Side-chain recognition between a minibinder and an ASPIC/UnbV domain-containing protein

The target is an ASPIC/UnbV domain-containing protein from Actinomycetes, or possibly one domain of it: MRVDGRWDIVQSNGFRVAVNVAQRGDQLDVQASHSGGRVFSLHPTAGVVRGTHLDMTIVWSDGSKGQYTGDLRPNKFALPGFHLAGETRDLNHPTSRATWFSEGRDFQPV

The starting design is a 77-residue minibinder: SLSAANKKGLRSILRELTASEDRSDAAETIRIIDRHLSPALARFLKREVREFARKAASEGEPQSVAIFLKQLIYEIQ

The predicted pose of the binder on its target:
């Protein structure tokens, strides 16, 4: 599965995370921002794709760490294409969780 | 299967929700649904939105109705 490029993570708790993903094989390098760019990712940010599963961790400039796990899902109502959806958690406060889905890019299973 | 008009209506709803930065409240979200869909599909989505808004209010930590509607459009078969 290819996830490289610019797209958005929309979180159930209201955050929108803009990502720019570089991909080399199954390995990801993620640049990200939220809150109008006031909070941004620090390097290195690591991620992996395994089949149609995504796991990435973003280390934020405010000291927090977000883990994003998700899977490829077909769009509902026979809308063309696929999206990613899953869970996110704050690794510094593990009970702080939300769901998320992708916007701004169509994904493919292969 | 959905009609072509309803598929276009769902895409228009998604676009309007994004144009409002996913901040539309329940009343505006319901108006957005009514603008774009046939009565049968509109009734279903409005019922789900009202149920979600009621549950969110009772739990004391309100979540975005707009984001809930987007998730419903993307994920429910």
């Amino acid at each position: 599965m290819r996830v490289d490029g610019r797209w958005d993570i929309v979180q159930s708790n209201g955050f929108r995370v803009a990502v720019n993903v570089a991909q080399r094989g199954d390995q990801l390098d993620v640049q990200a921002s939220h809150s109008g760019g006031r909070v941004f990712s620090l390097h290195p940010t690591a991620g992996v794709v395994r089949g149609t599963h995504l796991d990435m961790t973003i280390v934020w400039s405010d000291g927090s760490k977000g883990q994003y796990t998700g899977d490829l899902r077909p769009n509902k109502f026979a809308l063309p294409g696929f999206h990613l959806a899953g869970e996110t958690r704050d690794l510094n406060h593990p009970t702080s969780r939300a769901t998320w889905f992708s916007e701004g890019r169509d994904f493919q299973p292969v | 299967s959905l009609s072509a008009a309803n598929k276009k209506g769902l895409r228009s709803i998604l676009r309007e929700l994004t144009a409002s930065e996913d901040r539309s409240d329940a009343a505006e979200t319901i108006r957005i649904i009514d603008r774009h869909l046939s009565p049968a599909l509109a009734r279903f989505l409005k019922r789900e939105v009202r149920e979600f808004a009621r549950k969110a209010a009772s739990e004391g930590e309100p979540q975005s109705v707009a984001i809930f509607l987007k998730q419903l459009i993307y994920e429910i078969q």

The site combines a face of beta strands with nearby loops. On the target's strands, nonpolar Val10 and Phe101 lie alongside Gly14 and the charged Arg16 and Glu103, while one loop presents Lys76 and Phe77. At the start, the binder lays its fourth helix across the strands through Ile67, Lys70, Gln71 and Tyr74, and its first helix meets that loop.

All structures and binding outcomes here are a computer model's predictions, not measurements. Each trial makes one or two swaps in the parent, the best design so far.

The first trial, aspartate 25 to alanine with glutamine 71 to methionine, is predicted to impair binding. In the parent, Gln71 rests against the target's Phe101, and Asp25 has no lasting contact. Methionine gives up glutamine's polar amide, but the variant cannot be placed reliably on the target, so contacts cannot explain the loss. Neither swap is kept.

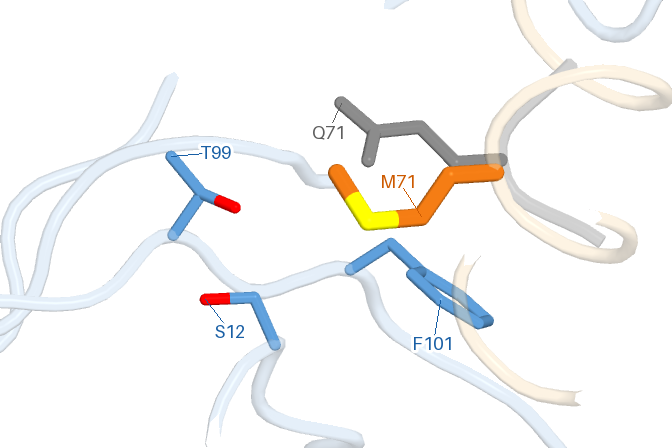
Glutamine 71 to methionine, with the old side chain in gray, the new one in orange, and target Ser12, Thr99 and Phe101 in blue. These views use one predicted model apiece and draw its polar contacts as dashes; the text goes by what most predictions agree on, which may be fewer bonds.

After aspartate 25 to glycine and glutamine 71 to histidine, the binder is expected to bind far tighter. Where Gln71 meets only the target's Phe101, His71 also nestles against Val10, Gln11, Ser12, Thr99 and Trp100, and hydrogen-bonds to both the backbone and side chain of Thr99. A flat ring with polar nitrogens seems well suited to this partly polar, partly aromatic surface. The binder shifts, bringing its Lys7 and Arg11 onto target Phe77 and its Phe52 onto target Asn13, while its Leu2 and Ile67 give up some contacts. Gly25 makes no steady contact, so histidine is the likelier contributor, though the two are not separated. Both swaps pass into the new parent.

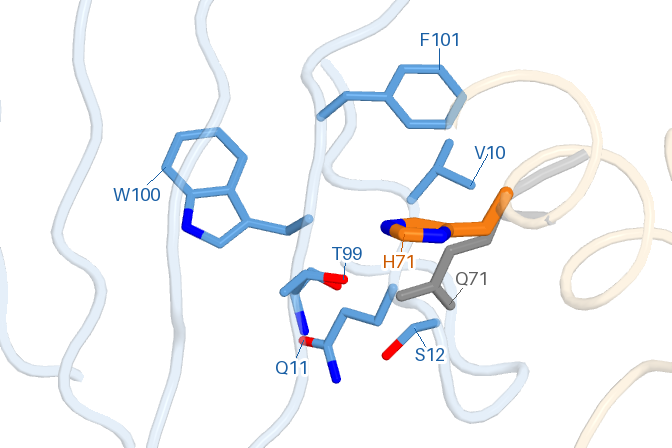
Glutamine 71 to histidine, with the old binder laid onto the new pose, beside target Val10, Gln11, Ser12, Thr99, Trp100 and Phe101.

The next change is histidine 71 to glutamine with glutamine 77 to asparagine, and the predicted effect is a far looser hold. Gln71 loses the hydrogen bonds to target Thr99 and touches only Phe101. The binder's Asn77 hydrogen-bonds to target Lys76 but leaves Phe77, and the pose shifts, restoring several starting contacts. Gly25 is still present, which supports the case for histidine, although the terminal swap may also cost something. The parent stands.

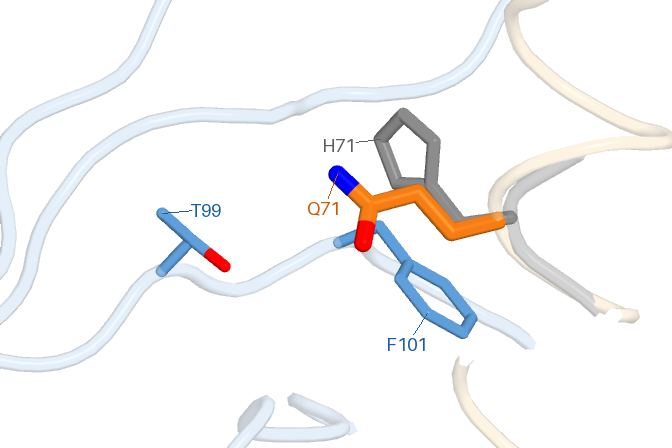
Histidine 71 to glutamine, with the old binder laid onto the new pose, beside target Thr99 and Phe101.

Leucine 14 to valine with phenylalanine 52 to aspartate is predicted to impair binding severely. The binder's Leu14 only grazes target Phe77, and Val14 falls short of it. Its Phe52 covers target Asn13, a contact that the small, charged aspartate does not replace. The binder's Gln63 also loses a hydrogen bond to the Asn13 backbone, suggesting that this edge of the interface loosens. The pair is discarded.

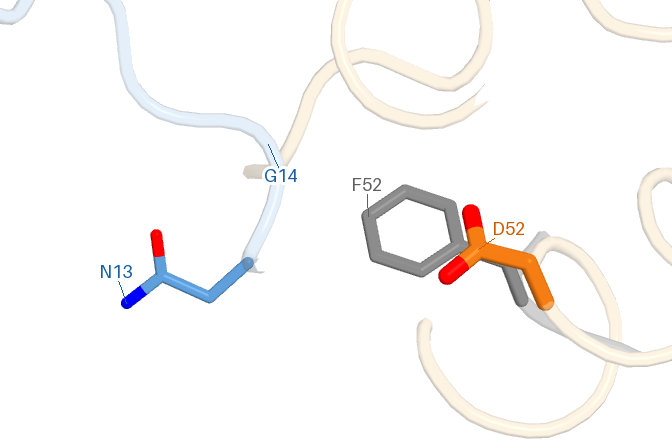
Phenylalanine 52 to aspartate, beside target Asn13 and Gly14.

After isoleucine 67 to phenylalanine, the binder is expected to bind far more loosely. The parent's Ile67 lies on the target strand at Gly14, Phe15 and Arg16, whereas the variant finds no dependable placement. Glycine lets a partner come very close to the backbone, and a rigid ring may be too bulky for that gap. The swap is dropped.

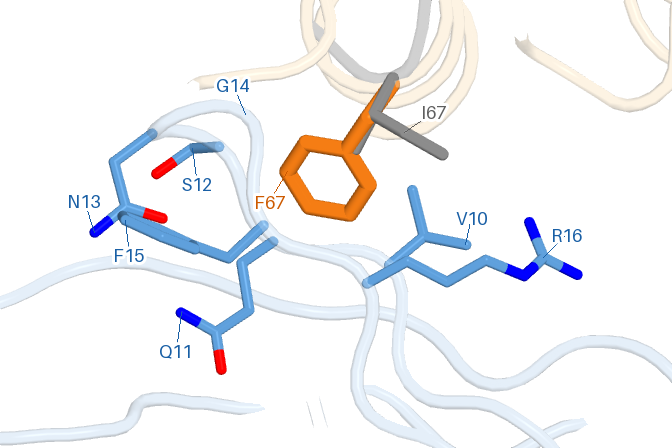
Isoleucine 67 to phenylalanine, with the variant laid onto the parent's pose, beside target Val10 through Arg16.

The swaps are now isoleucine 67 to tyrosine and glutamate 75 to valine, and the expected hold is much weaker. The modelled complex is too uncertain to read. Tyrosine may crowd the target's Gly14 strand, as proposed for phenylalanine, and valine cannot make the hydrogen bond that the parent's Glu75 forms with target Thr99. Either could matter, and neither is retained.

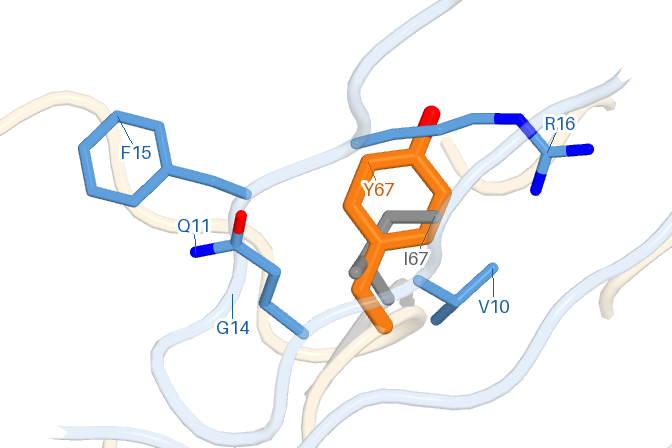
Isoleucine 67 to tyrosine, beside target Val10, Gln11, Gly14, Phe15 and Arg16.

Isoleucine 67 to valine is predicted to improve binding. Valine touches the same target residues, Gly14, Phe15 and Arg16, so no new contact accounts for the gain. It keeps isoleucine's branched, nonpolar shape with one carbon fewer, which may let the helix seat more comfortably. That reading also fits the poor showing of both aromatic residues. Val67 joins the parent.

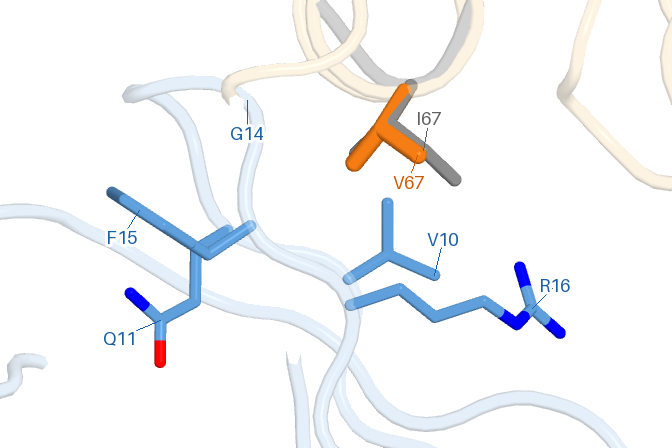
Isoleucine 67 to valine, beside target Val10, Gln11, Gly14, Phe15 and Arg16.

After valine 67 to isoleucine and histidine 71 to phenylalanine, the binder is expected to bind much more weakly. No trustworthy arrangement emerges. An earlier parent docks with Ile67 and differs from this variant only at position 71, which implicates phenylalanine. Its ring cannot reproduce histidine's hydrogen bonds to target Thr99, so aromatic character alone appears insufficient. The parent is unchanged.

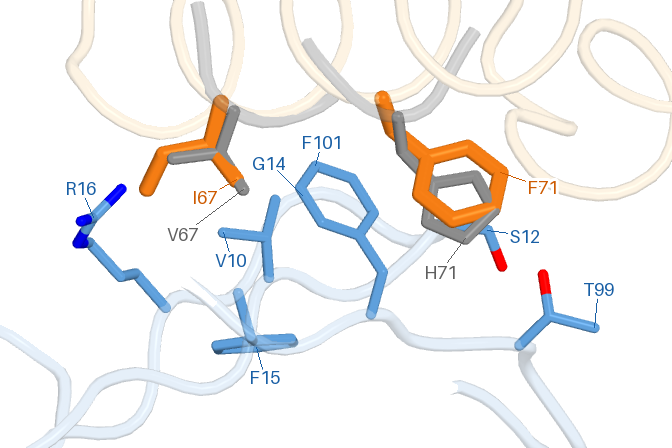
Histidine 71 to phenylalanine and valine 67 to isoleucine, beside target Val10, Ser12, Gly14, Phe15, Arg16, Thr99 and Phe101.

The change is arginine 11 to methionine, paired with lysine 70 to histidine, and the predicted hold is far looser. The binder's Met11 keeps arginine's contact with target Phe77. Its His70 meets target Val10 and Phe101 but trades lysine's salt bridge to Glu103 for a hydrogen bond, and its His71 slips off target Trp100. Losing the charge pair is a plausible cause, though both swaps remove positive charge. Both are set aside.

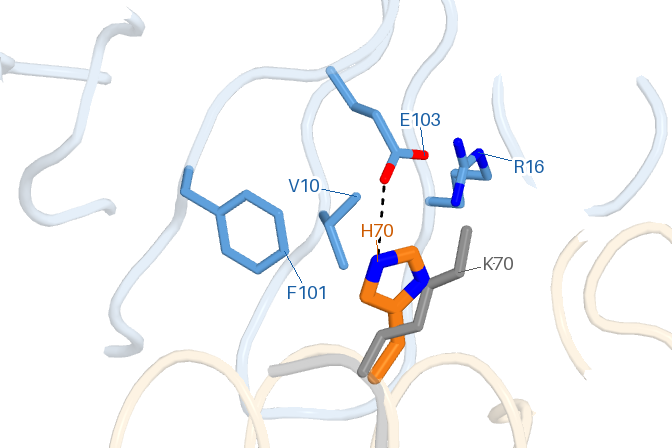
Lysine 70 to histidine, beside target Val10, Arg16, Phe101 and Glu103.

Leucine 14 to methionine with proline 62 to serine is predicted to make little difference to binding. The binder's Met14 exchanges a glancing contact with target Phe77 for equally faint ones with Phe101 and Glu103. Its Pro62 skims target Phe15, Ser35 and Arg38, whereas Ser62 rests on Ser35 and hydrogen-bonds to Arg38. Such a bond may gain little over bonding to water. The parent stays.

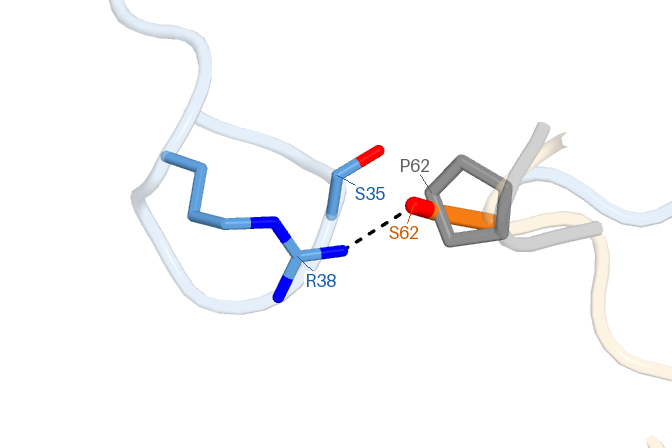
Proline 62 to serine, beside target Ser35 and Arg38.

After tyrosine 74 to phenylalanine, the binder is expected to bind far less tightly. The ring still lies against target Lys76, His83 and Phe101, and the backbone hydrogen bond to Lys76 survives. What disappears is the hydrogen bond to target His83 and the contact with Ala85. Only a hydroxyl has been removed, so that group appears to be an important anchor. Tyrosine is retained.

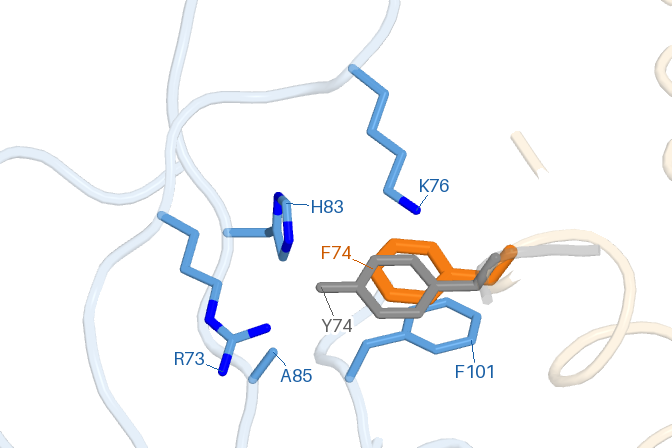
Tyrosine 74 to phenylalanine, beside target Arg73, Lys76, His83, Ala85 and Phe101.

This trial combines leucine 10 to phenylalanine with tyrosine 74 to leucine, and the computed hold is much looser. The binder's Phe10 keeps the contact with target Phe77. Its Leu74 has a backbone hydrogen bond with target Lys76 but packs only against Phe101, leaving His83 and Ala85. The binder moves, and its Lys7 and Arg11 come off Phe77. This fits a need for tyrosine, without clearing the other swap. Neither goes forward.

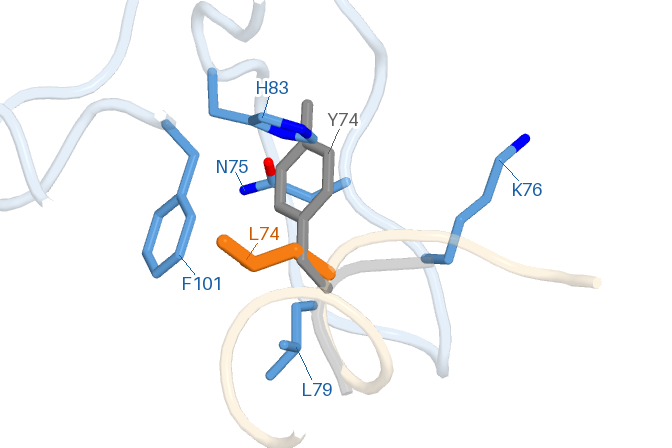
Tyrosine 74 to leucine, with the old binder laid onto the new pose, beside target Asn75, Lys76, Leu79, His83 and Phe101.

Phenylalanine 68 to asparagine with glutamine 77 to glutamate is predicted to weaken binding greatly. The binder's Phe68 only brushes target Ser12 and Gly14, and Asn68 loses even that. Its Glu77 stays on target Lys76 but leaves Phe77. The pose shifts, parting the binder's Phe52 from target Asn13. Phe68 may help support the binder's own fold, but the cause is unresolved. The pair is rejected.

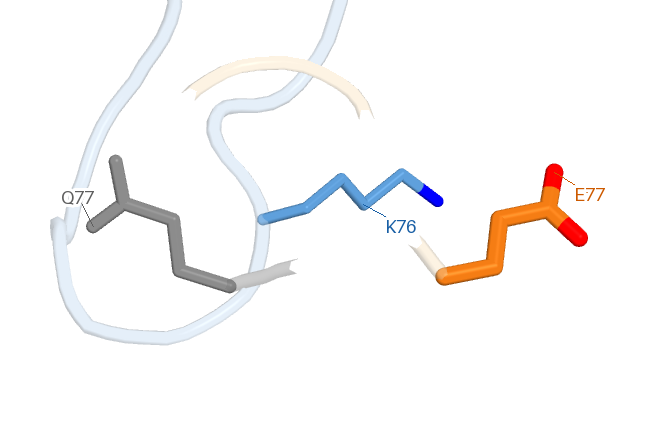
Glutamine 77 to glutamate, with the old binder laid onto the new pose, beside target Lys76.

After serine 64 to tyrosine and glutamine 77 to tryptophan, the binder is expected to bind about as before. Binder position 64 hydrogen-bonds to target Gly14 backbone to backbone, which tyrosine can do as well as serine. Trp77 lies on target Lys76 and Phe77, as glutamine does. Elsewhere, added packing by the binder's Leu14 and Lys70 may offset the departure of its Lys7 and Arg11 from Phe77. The parent remains.

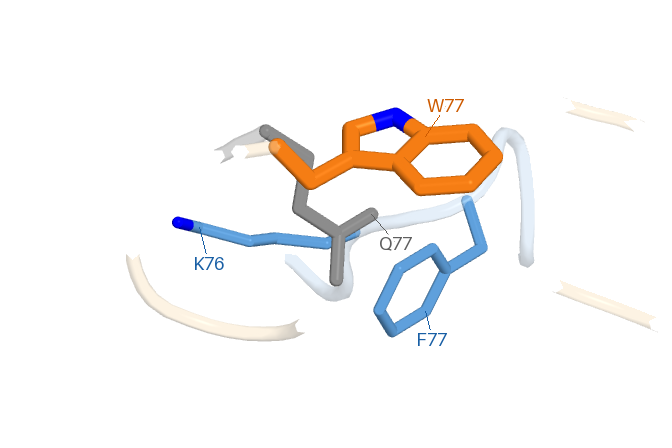
Glutamine 77 to tryptophan, beside target Lys76 and Phe77.

The change is leucine 14 to valine alone, and the predicted hold is neither tighter nor looser. Only a marginal contact with target Phe77 is lost. This suggests that Asp52 causes the large loss in the earlier pairing with Val14, although the parent now also carries Val67. The swap is not adopted in this trial.

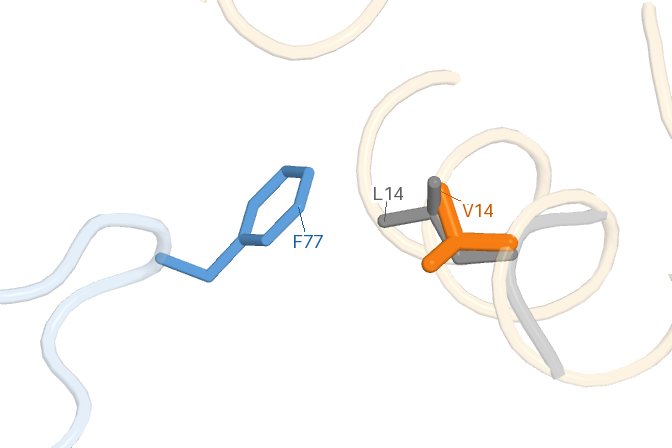
Leucine 14 to valine, beside target Phe77.

Leucine 10 to glutamate is predicted to impair binding sharply. The parent's Leu10 sits against target Phe77, and with glutamate the model cannot settle on a complex. A carboxylate is costly to take out of water and is a poor partner for a phenyl ring, so this contact seems to need a nonpolar side chain. Leucine stays.

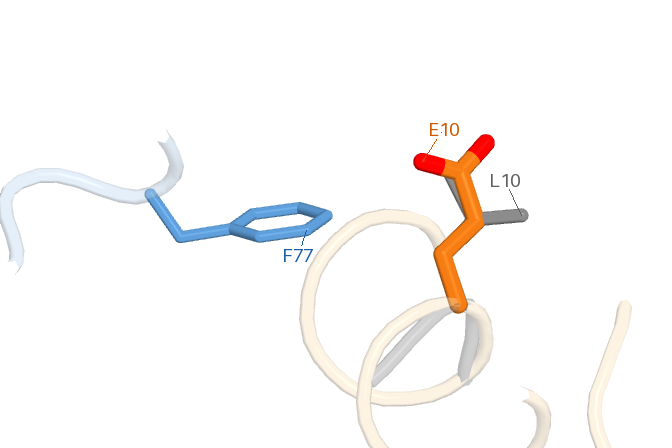
Leucine 10 to glutamate, with the variant laid onto the parent's pose, beside target Phe77.

After lysine 7 to methionine and leucine 14 to valine, the binder is predicted to bind tighter. Met7 lies on target Phe77 as lysine does, but offers the ring a flexible, uncharged side chain. The binder's Val14 now reaches the same ring, its Gln77 hydrogen-bonds to the Phe77 backbone, and its Lys70 adds packing against target Glu103. Since valine alone changes little, the gain points to methionine, by itself or in cooperation with valine. Both enter the parent.

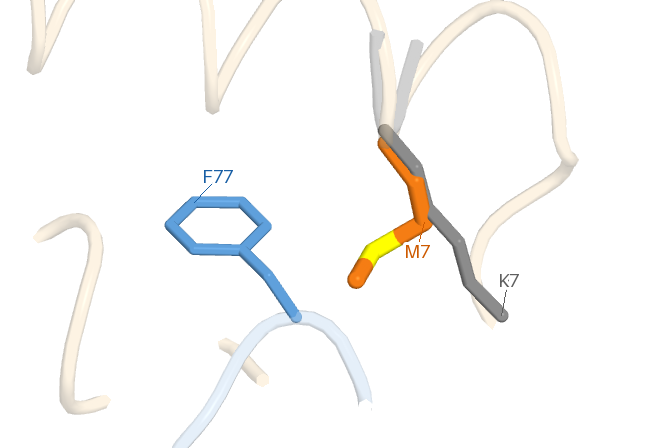
Lysine 7 to methionine, beside target Phe77.

The swaps are leucine 10 to phenylalanine and lysine 70 to asparagine, and the expected hold is looser. The binder's Phe10 loses leucine's contact with target Phe77, and its Val14 comes away too. Asn70 still touches target Val10, but it leaves Phe101 and replaces the salt bridge to Glu103 with a hydrogen bond. Either loss could explain the result, and neither swap is kept.

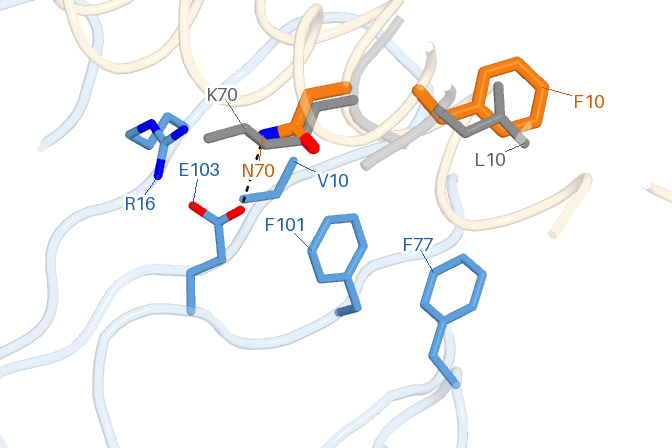
Lysine 70 to asparagine and leucine 10 to phenylalanine, beside target Val10, Arg16, Phe77, Phe101 and Glu103.

The best design overall carries Met7, Val14, Gly25, Val67 and His71. Its interface is modelled with confidence, and it is predicted to bind far better than the starting design.

Its sequence is: SLSAANMKGLRSIVRELTASEDRSGAAETIRIIDRHLSPALARFLKREVREFARKAASEGEPQSVAVFLKHLIYEIQ

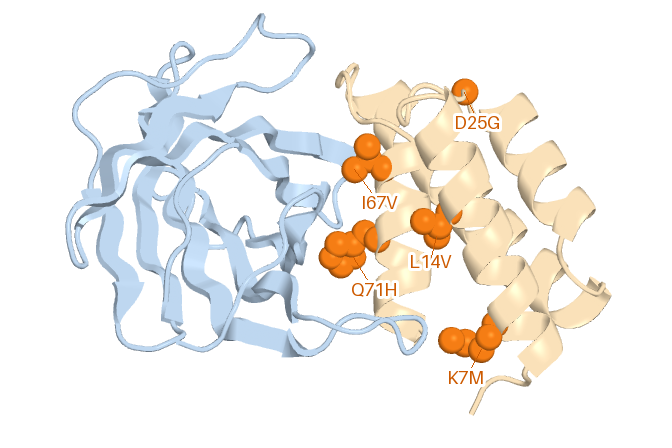
The whole final complex, with the target in pale blue, the binder in pale orange, and side chains that differ from the start as orange spheres.

Against this target, the predictions favor a fourth helix that combines close fit with well-placed polar groups. Binder position 67 suits a small, branched, nonpolar residue over target Gly14. Position 71 suits histidine, hydrogen-bonded to target Thr99, and position 74 suits tyrosine, whose hydroxyl reaches target His83. Lysine at 70, paired with target Glu103, and phenylalanine at 52, over target Asn13, also appear valuable, though that evidence comes from double swaps. On the first helix, the predictions favor nonpolar Met7 and Leu10 around target Phe77, with Val14 alongside.

They disfavor aromatic bulk at binder position 67, negative charge at 10 and probably 52, and replacements at 71 or 74 that keep a ring but lose its hydrogen bonds. Binder loop positions 62 and 64 appear more tolerant, but the swaps tried there bring no predicted gain.